# Substitutions in a nanobody designed against a Thalassospira nuclease

Target, a nuclease from Thalassospira: MNKGVRRSNPEEIIHRSVVQYLNCVLPAGVIFFHPANGGVRSKAEGGIFKALGVKAGTPDLVFILPGGRTAFAEIKGPNGSLSKTQKMFRDDALALGCAWVEVRSIDDMKDALTEWGILQ

Starting nanobody, numbered sequentially along the chain: QVQLVETGGGLVQAGGSLRLSCAASGNVDDDWLMGWFRQAPGKQRELVAAILIIDTPVYADSVKGRFTISRDNTKGSVYLQMNSLKPEDTAVYYCAANEDNIIGNNEFYWGRGTQVTVSS

Structure prediction before any mutation:
Amino acid sequence: MNKGVRRSNPEEIIHRSVVQYLNCVLPAGVIFFHPANGGVRSKAEGGIFKALGVKAGTPDLVFILPGGRTAFAEIKGPNGSLSKTQKMFRDDALALGCAWVEVRSIDDMKDALTEWGILQ
Amino acid sequence: QVQLVETGGGLVQAGGSLRLSCAASGNVDDDWLMGWFRQAPGKQRELVAAILIIDTPVYADSVKGRFTISRDNTKGSVYLQMNSLKPEDTAVYYCAANEDNIIGNNEFYWGRGTQVTVSS
Repeated sequence: MNKGVRRSNPEEIIHRSVVQYLNCVLPAGVIFFHPANGGVRSKAEGGIFKALGVKAGTPDLVFILPGGRTAFAEIKGPNGSLSKTQKMFRDDALALGCAWVEVRSIDDMKDALTEWGILQ
Repeated sequence: QVQLVETGGGLVQAGGSLRLSCAASGNVDDDWLMGWFRQAPGKQRELVAAILIIDTPVYADSVKGRFTISRDNTKGSVYLQMNSLKPEDTAVYYCAANEDNIIGNNEFYWGRGTQVTVSS
């Protein structure tokens, strides 16, 4: 019996697989995490999260790389596109010298890690 | 709570084949990562192949086209078919499993390893 996986949307499946891949390949000294700021919420809950500093458009994955470099990965399903707030975040992050990538596959994540000098 | 037992290692001539098997005891769901890592003397443990969520395989570049990973979810077993073996494939091969968990602690379960020796 297939549990949980068959009920997930395609973007969630890609996100989960990318995390599994990262756990296999990242060297010591690289930190990554998913900011827990997604999901459907009531207006009251949304207000509390804003007061606690949740930021719209924050990518699905945040990386802290050797040398204190910051990188971001936005996970997208096959038909997904960036929201306005995601585009604004991307543009701001790039202007600050952070790396930013859109990831739709394990190969996209691998290519990003290679470009960042984490994999060879 | 999960135990992994590898079988199928051994001594083989270059160009030969081996099939590694790993049996999991305990509650390993079909959305867990299962896979194979290897460690040669004096080197870091490295990913060889893994099956991610929805049976998505990933391979190290050095083994693509020669090695095939498969999983039998009814038995909680993972297999590595290793063809066209090279002396560079000589290592201890470890079965590994990791719970599919986007949030929380992502420690791997490891088998004790099985030696693969490829003679020239």

All structures and binding outcomes here are computational predictions, and none has been measured.

## 1. D31Q and F108L

The variant carrying D31Q and F108L is predicted to bind more weakly than the starting design, which remains the reference. In CDR1, D31 packs against target V5 and forms a salt bridge with target R16, whereas neutral Q31 keeps only the backbone hydrogen bond to target Q20. In CDR3, F108 rests on target N23 and C24, but the smaller L108 makes no lasting contact. Binder N106 now packs against N23, apparently without compensating. Either substitution could account for the loss.

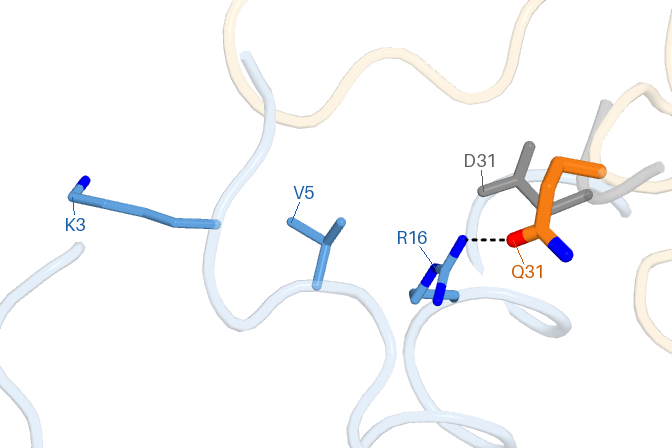
D31Q beside target K3, V5 and R16, with the old side chain in gray, the new one in orange and target residues in blue. Throughout, dashed lines are the polar contacts of just the one model drawn; the text goes by what most predictions agree on, which may be fewer bonds.

## 2. D29K

With D29K, predicted binding is essentially unchanged, and the reference stays. The charge reversal in CDR1 removes a salt bridge to target K3, and K29 finds no stable partner. This ion pair near the target's N-terminus therefore seems to contribute little.

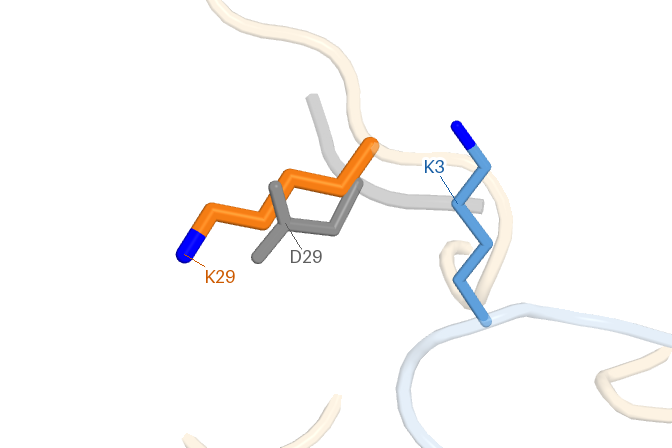
D29K with target K3.

## 3. N98S, D100G and F108M

Together, N98S, D100G and F108M weaken the modelled interaction and are dropped. All lie in CDR3. G100 cannot form the salt bridge that D100 makes with target R16, S98 loses a marginal contact with target N23, and M108 only grazes N23 where F108 covers both it and target C24. Binder I53 gains packing against target Q20. The lost charge and lost aromatic ring are both plausible causes.

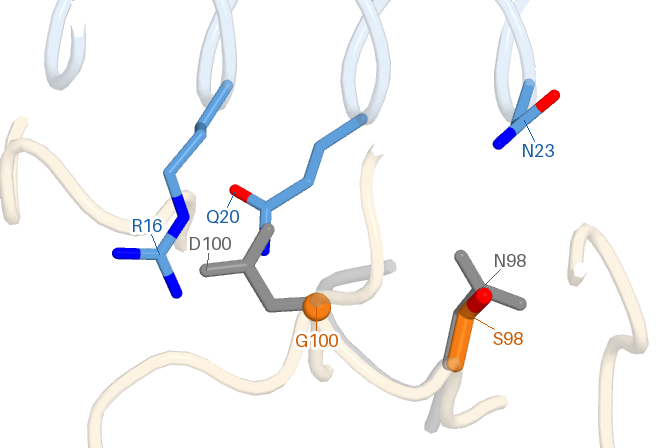
D100G and N98S with target R16, Q20 and N23.

## 4. L33T, V58A and F108Q

Combining L33T, V58A and F108Q produces a large predicted loss, so the reference is retained. In the reference, L33 in CDR1 lies against target Q20 and C24, V58 in CDR2 against target I106, and F108 against target N23 and C24. The variant cannot be placed reliably on the target, so its contacts are unknown. Making these hydrophobic side chains smaller or more polar all at once probably removes too much packing.

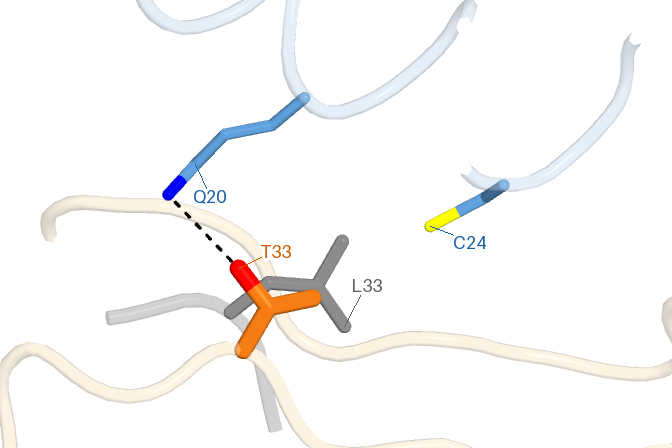
L33T with target Q20 and C24.

## 5. D31Y, L33I and I54V

The set D31Y, L33I and I54V is expected to hurt binding and is not kept. Y31 loses the contacts of D31, including the salt bridge to target R16. I33 still meets target Q20 but not C24, and V54 in CDR2 retreats to a faint contact with target I13. Binder L52 trades target I106 for Y21, while binder I53 and D100 gain contacts with Q20. The lost salt bridge is a possible cause, though it is not isolated.

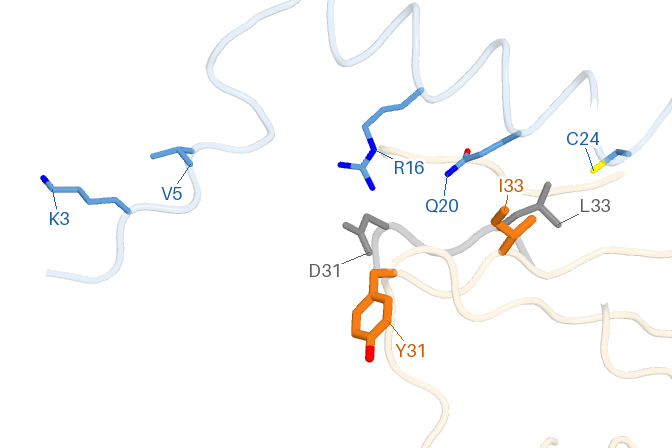
D31Y and L33I with target K3, V5, R16, Q20 and C24.

## 6. D30K and N98L

The variant with D30K and N98L is predicted to bind more tightly and becomes the reference. L98 packs against target N23, which N98 only brushes, and a leucine can supply nonpolar surface along this helix. In CDR1, K30 gives up the fleeting contacts of D30 with target M1, N2 and K3. The contacts point toward L98, but the substitutions are not tested separately.

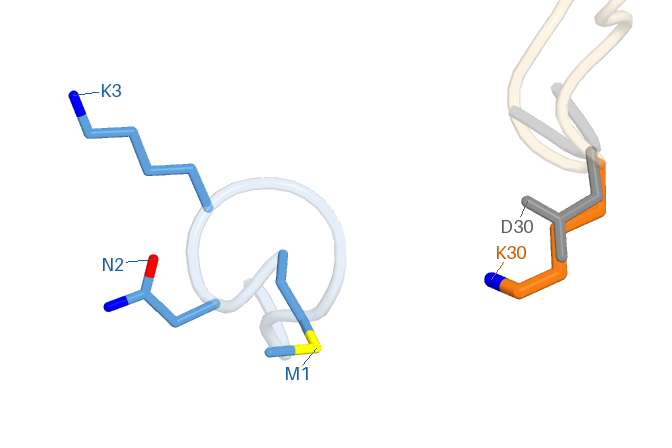
D30K with target M1, N2 and K3.

## 7. L33A, T56I and N105G

With L33A, T56I and N105G, the modelled interaction gets stronger, and all three are carried forward. A33 keeps the contact with target Q20 but no longer reaches C24. Meanwhile, binder L98 gains packing against Q20 and binder F108 against C24, suggesting that a smaller residue at 33 lets CDR3 settle closer. I56 in CDR2 adds light contact with target S17 and I106, and position 105 in CDR3 has no consistent partner before or after. No single substitution can be credited.

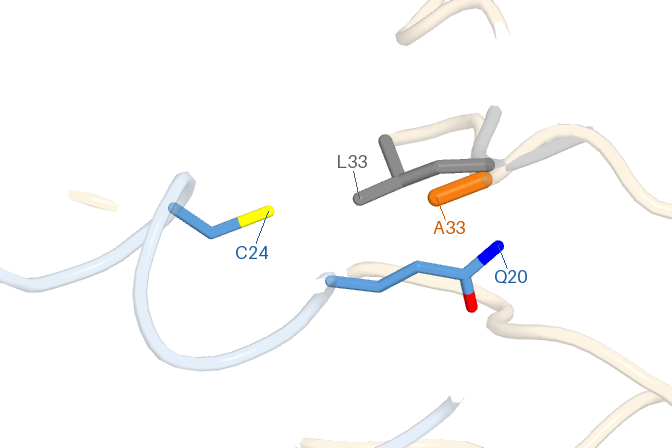
L33A with target Q20 and C24.

## 8. D31S and L98H

For D31S with L98H, the predicted effect is negative, and the reference stands. S31 preserves the backbone hydrogen bond to target Q20 but loses the salt bridge to target R16. The more polar H98 only skims target N23, whereas L98 packs against both Q20 and N23. Either loss may matter.

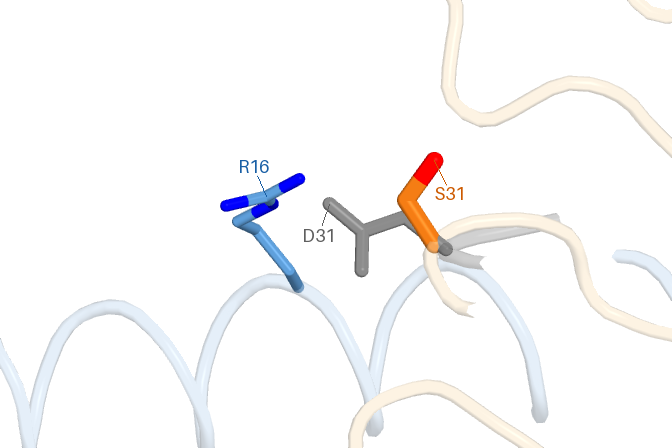
D31S with target R16.

## 9. L52F

L52F alone is predicted to weaken binding and is discarded. In CDR2, L52 sits against target S17, Q20, Y21 and I106, and F52 keeps these while also reaching target C24. Packing against S17 passes from binder I53 to binder I54, which also gains a backbone hydrogen bond there. The contacts do not explain the loss, although the larger ring may displace the loop.

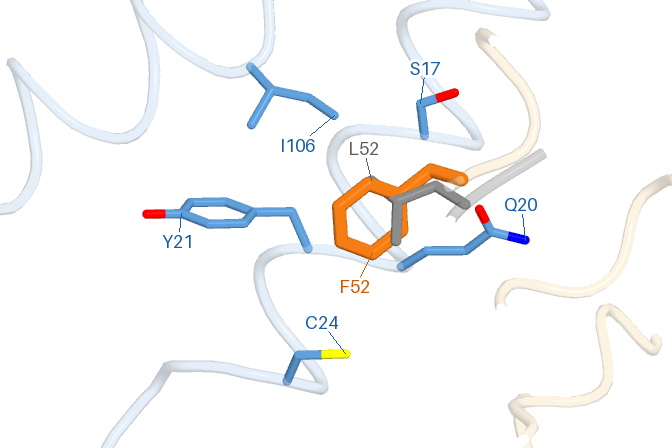
L52F with target S17, Q20, Y21, C24 and I106.

## 10. A33E

A33E causes a large predicted loss and is not adopted. A33 fits against target Q20, whereas the glutamate variant has no reliable binding arrangement. A longer, charged side chain in the middle of the interface would probably crowd its neighbours and shed water without gaining an opposite charge.

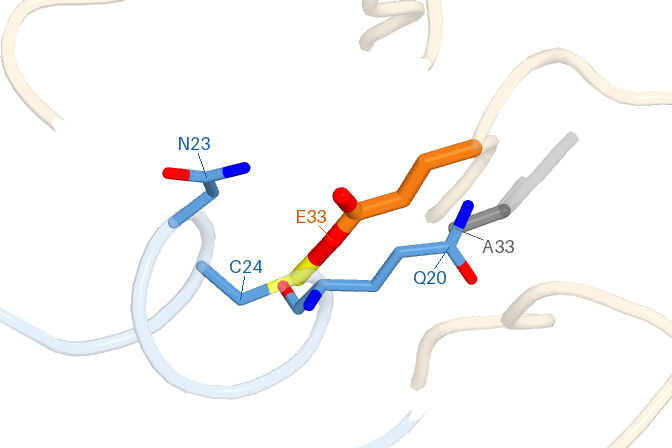
A33E with target Q20, N23 and C24.

## 11. N106S

N106S leaves the modelled interaction about as strong as before, so the reference is unchanged. In CDR3, binder N106 lightly contacts target V19 and N23, while S106 forms a hydrogen bond with N23. Binder L52 loses its packing against target Y21. These changes may cancel, or the new bond may be worth little more than one to water.

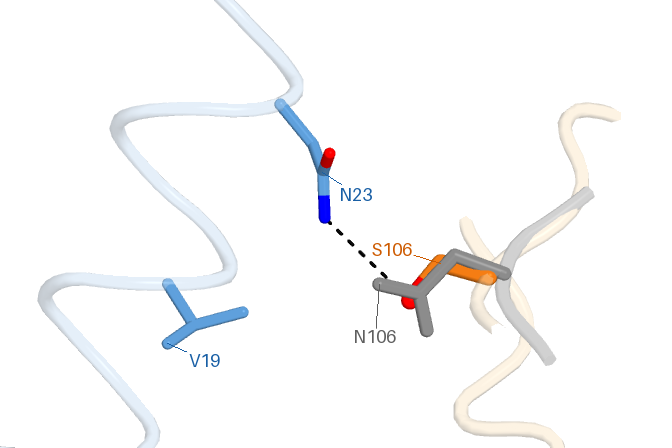
N106S with target V19 and N23.

## 12. I54Y

The I54Y variant is predicted to bind more weakly and is set aside. Y54 keeps the contact with target I13 and adds packing and a hydrogen bond with target R16. Binder Y59, K64 and N106 also gain polar contacts with target K110, D107 and N23, respectively. However, binder D31 loses its salt bridge to R16, and framework residues F37 and L47 lift off target C24. The bulky ring appears to shift the nanobody at the expense of more useful contacts.

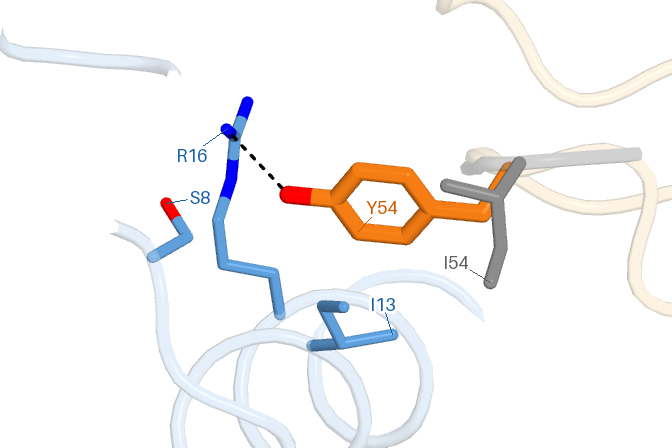
I54Y with target S8, I13 and R16.

## 13. L52I and I54T

Pairing L52I with I54T makes the modelled interaction much weaker, and neither is kept. I52 loses target Y21, and T54 retains only slight contact with target I13. Packing also disappears between binder F37 and target C24, binder I53 and target I13, and binder V58 and target I106. Branching nearer the backbone may distort CDR2 at position 52, but T54 could also contribute.

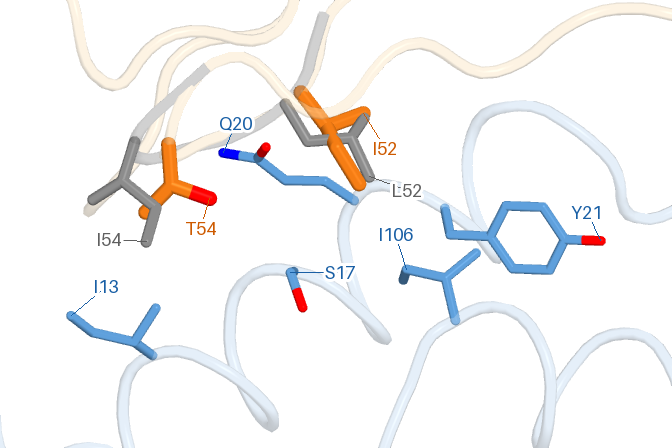
L52I and I54T with target I13, S17, Q20, Y21 and I106.

## 14. D31R, I53A and D100N

D31R, I53A and D100N together are expected to hurt binding severely, leaving the reference in place. Neither R31 nor N100 can form a salt bridge with target R16, and R31 brings a like charge near it. A53 keeps its contact with R16 and its backbone hydrogen bond to target Q20, but loses the isoleucine's packing against target I13, S17 and Q20. Binder L47 also loses target V25. The electrostatic and packing costs cannot be separated.

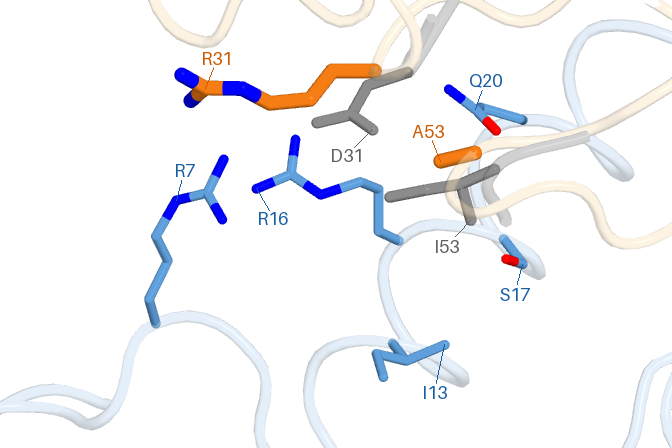
I53A and D31R with target R7, I13, R16, S17 and Q20.

## 15. I54G

I54G yields a predicted gain and defines the new reference. I54 packs against target I13, whereas G54 scarcely reaches it, so the contacts do not account for the improvement. Glycine may allow a CDR2 backbone conformation that the isoleucine, valine, threonine and tyrosine seen here adopt less easily.

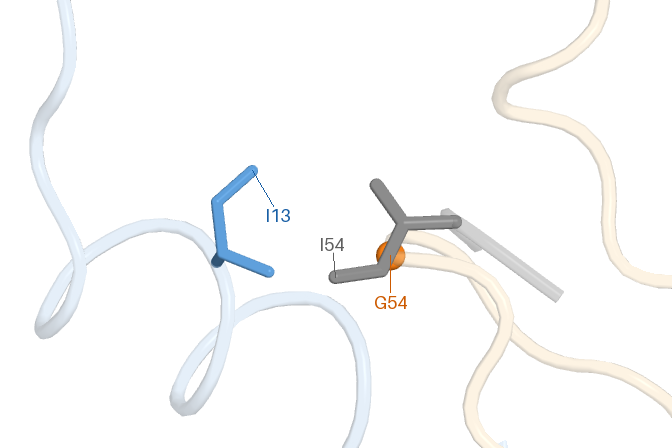
I54G with target I13.

## 16. N101T

N101T has no appreciable predicted effect and is not carried forward. Neither side chain at this CDR3 position makes persistent contact with the target, consistent with a neutral exchange of small polar residues.

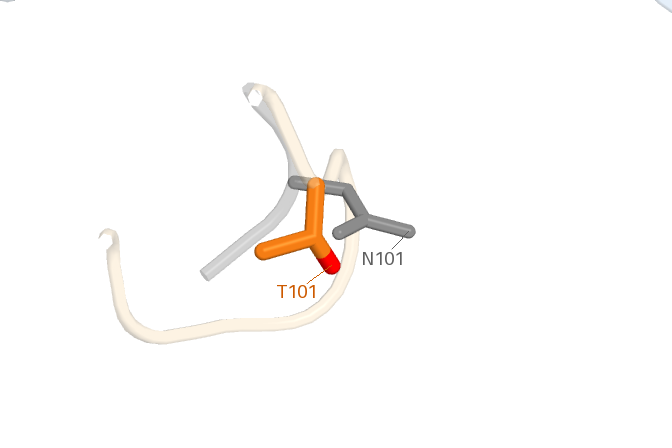
N101T, with no target residue near enough to be drawn.

## 17. W32Y and F108T

With W32Y and F108T, the modelled interaction gets weaker, and the reference is kept. In CDR1, W32 and Y32 make similarly marginal contact with target Q20. The short, polar T108 loses the packing of F108 against target N23 and C24. This is the likelier cause, although W32 could also support the loop's shape.

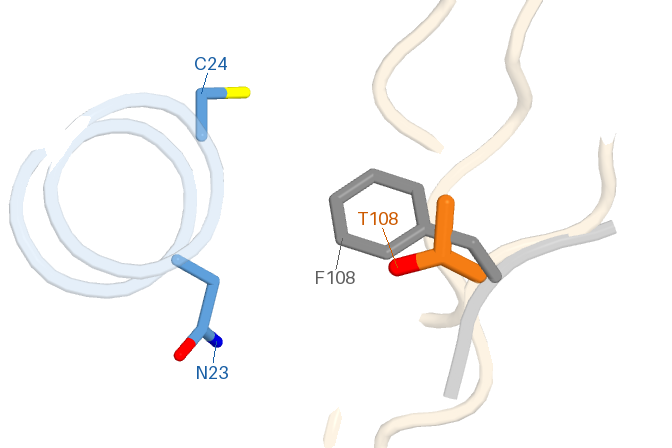
F108T with target N23 and C24.

## Final design

The best design is variant 15, which carries D30K, L33A, I54G, T56I, N98L and N105G. It is predicted to bind far more tightly than the starting design, and its interface is modelled with confidence.

Final sequence: QVQLVETGGGLVQAGGSLRLSCAASGNVDKDWAMGWFRQAPGKQRELVAAILIGDIPVYADSVKGRFTISRDNTKGSVYLQMNSLKPEDTAVYYCAALEDNIIGGNEFYWGRGTQVTVSS

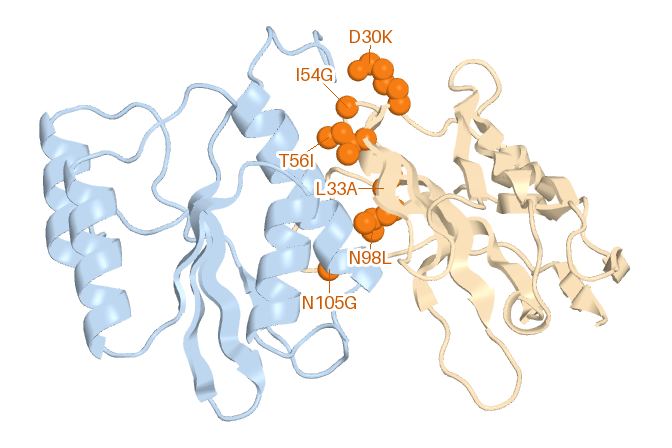
The final complex, with the target in pale blue, the binder in pale orange and side chains that differ from the start as orange spheres.

## What the target wants from a binder

The predictions favor close, mostly hydrophobic packing along the target helix from I13 to V25 and against nearby target I106. Binder L52, I53 and V58 cover the region around target I13, S17, Y21 and I106, while binder F37, L47 and F108 surround target C24. Target Q20 is met by a small residue at binder position 33, leucine at 98 and backbone hydrogen bonds from 31 and 53. Glycine is favored at 54.

Acidic residues at binder positions 31 and 100 pair with target R16. Every variant replacing either one, or F108, is predicted to bind more weakly, though each also carries other substitutions. Binder D61 pairs with target K110, but its importance is untested. The substitutions tried at binder positions 29, 101 and 106 make little predicted difference.

The predictions argue against glutamate at binder position 33, phenylalanine at 52 and tyrosine at 54. The last two show that added contacts can accompany a predicted loss, so the favored side chains are those that fit without disturbing the surrounding interface.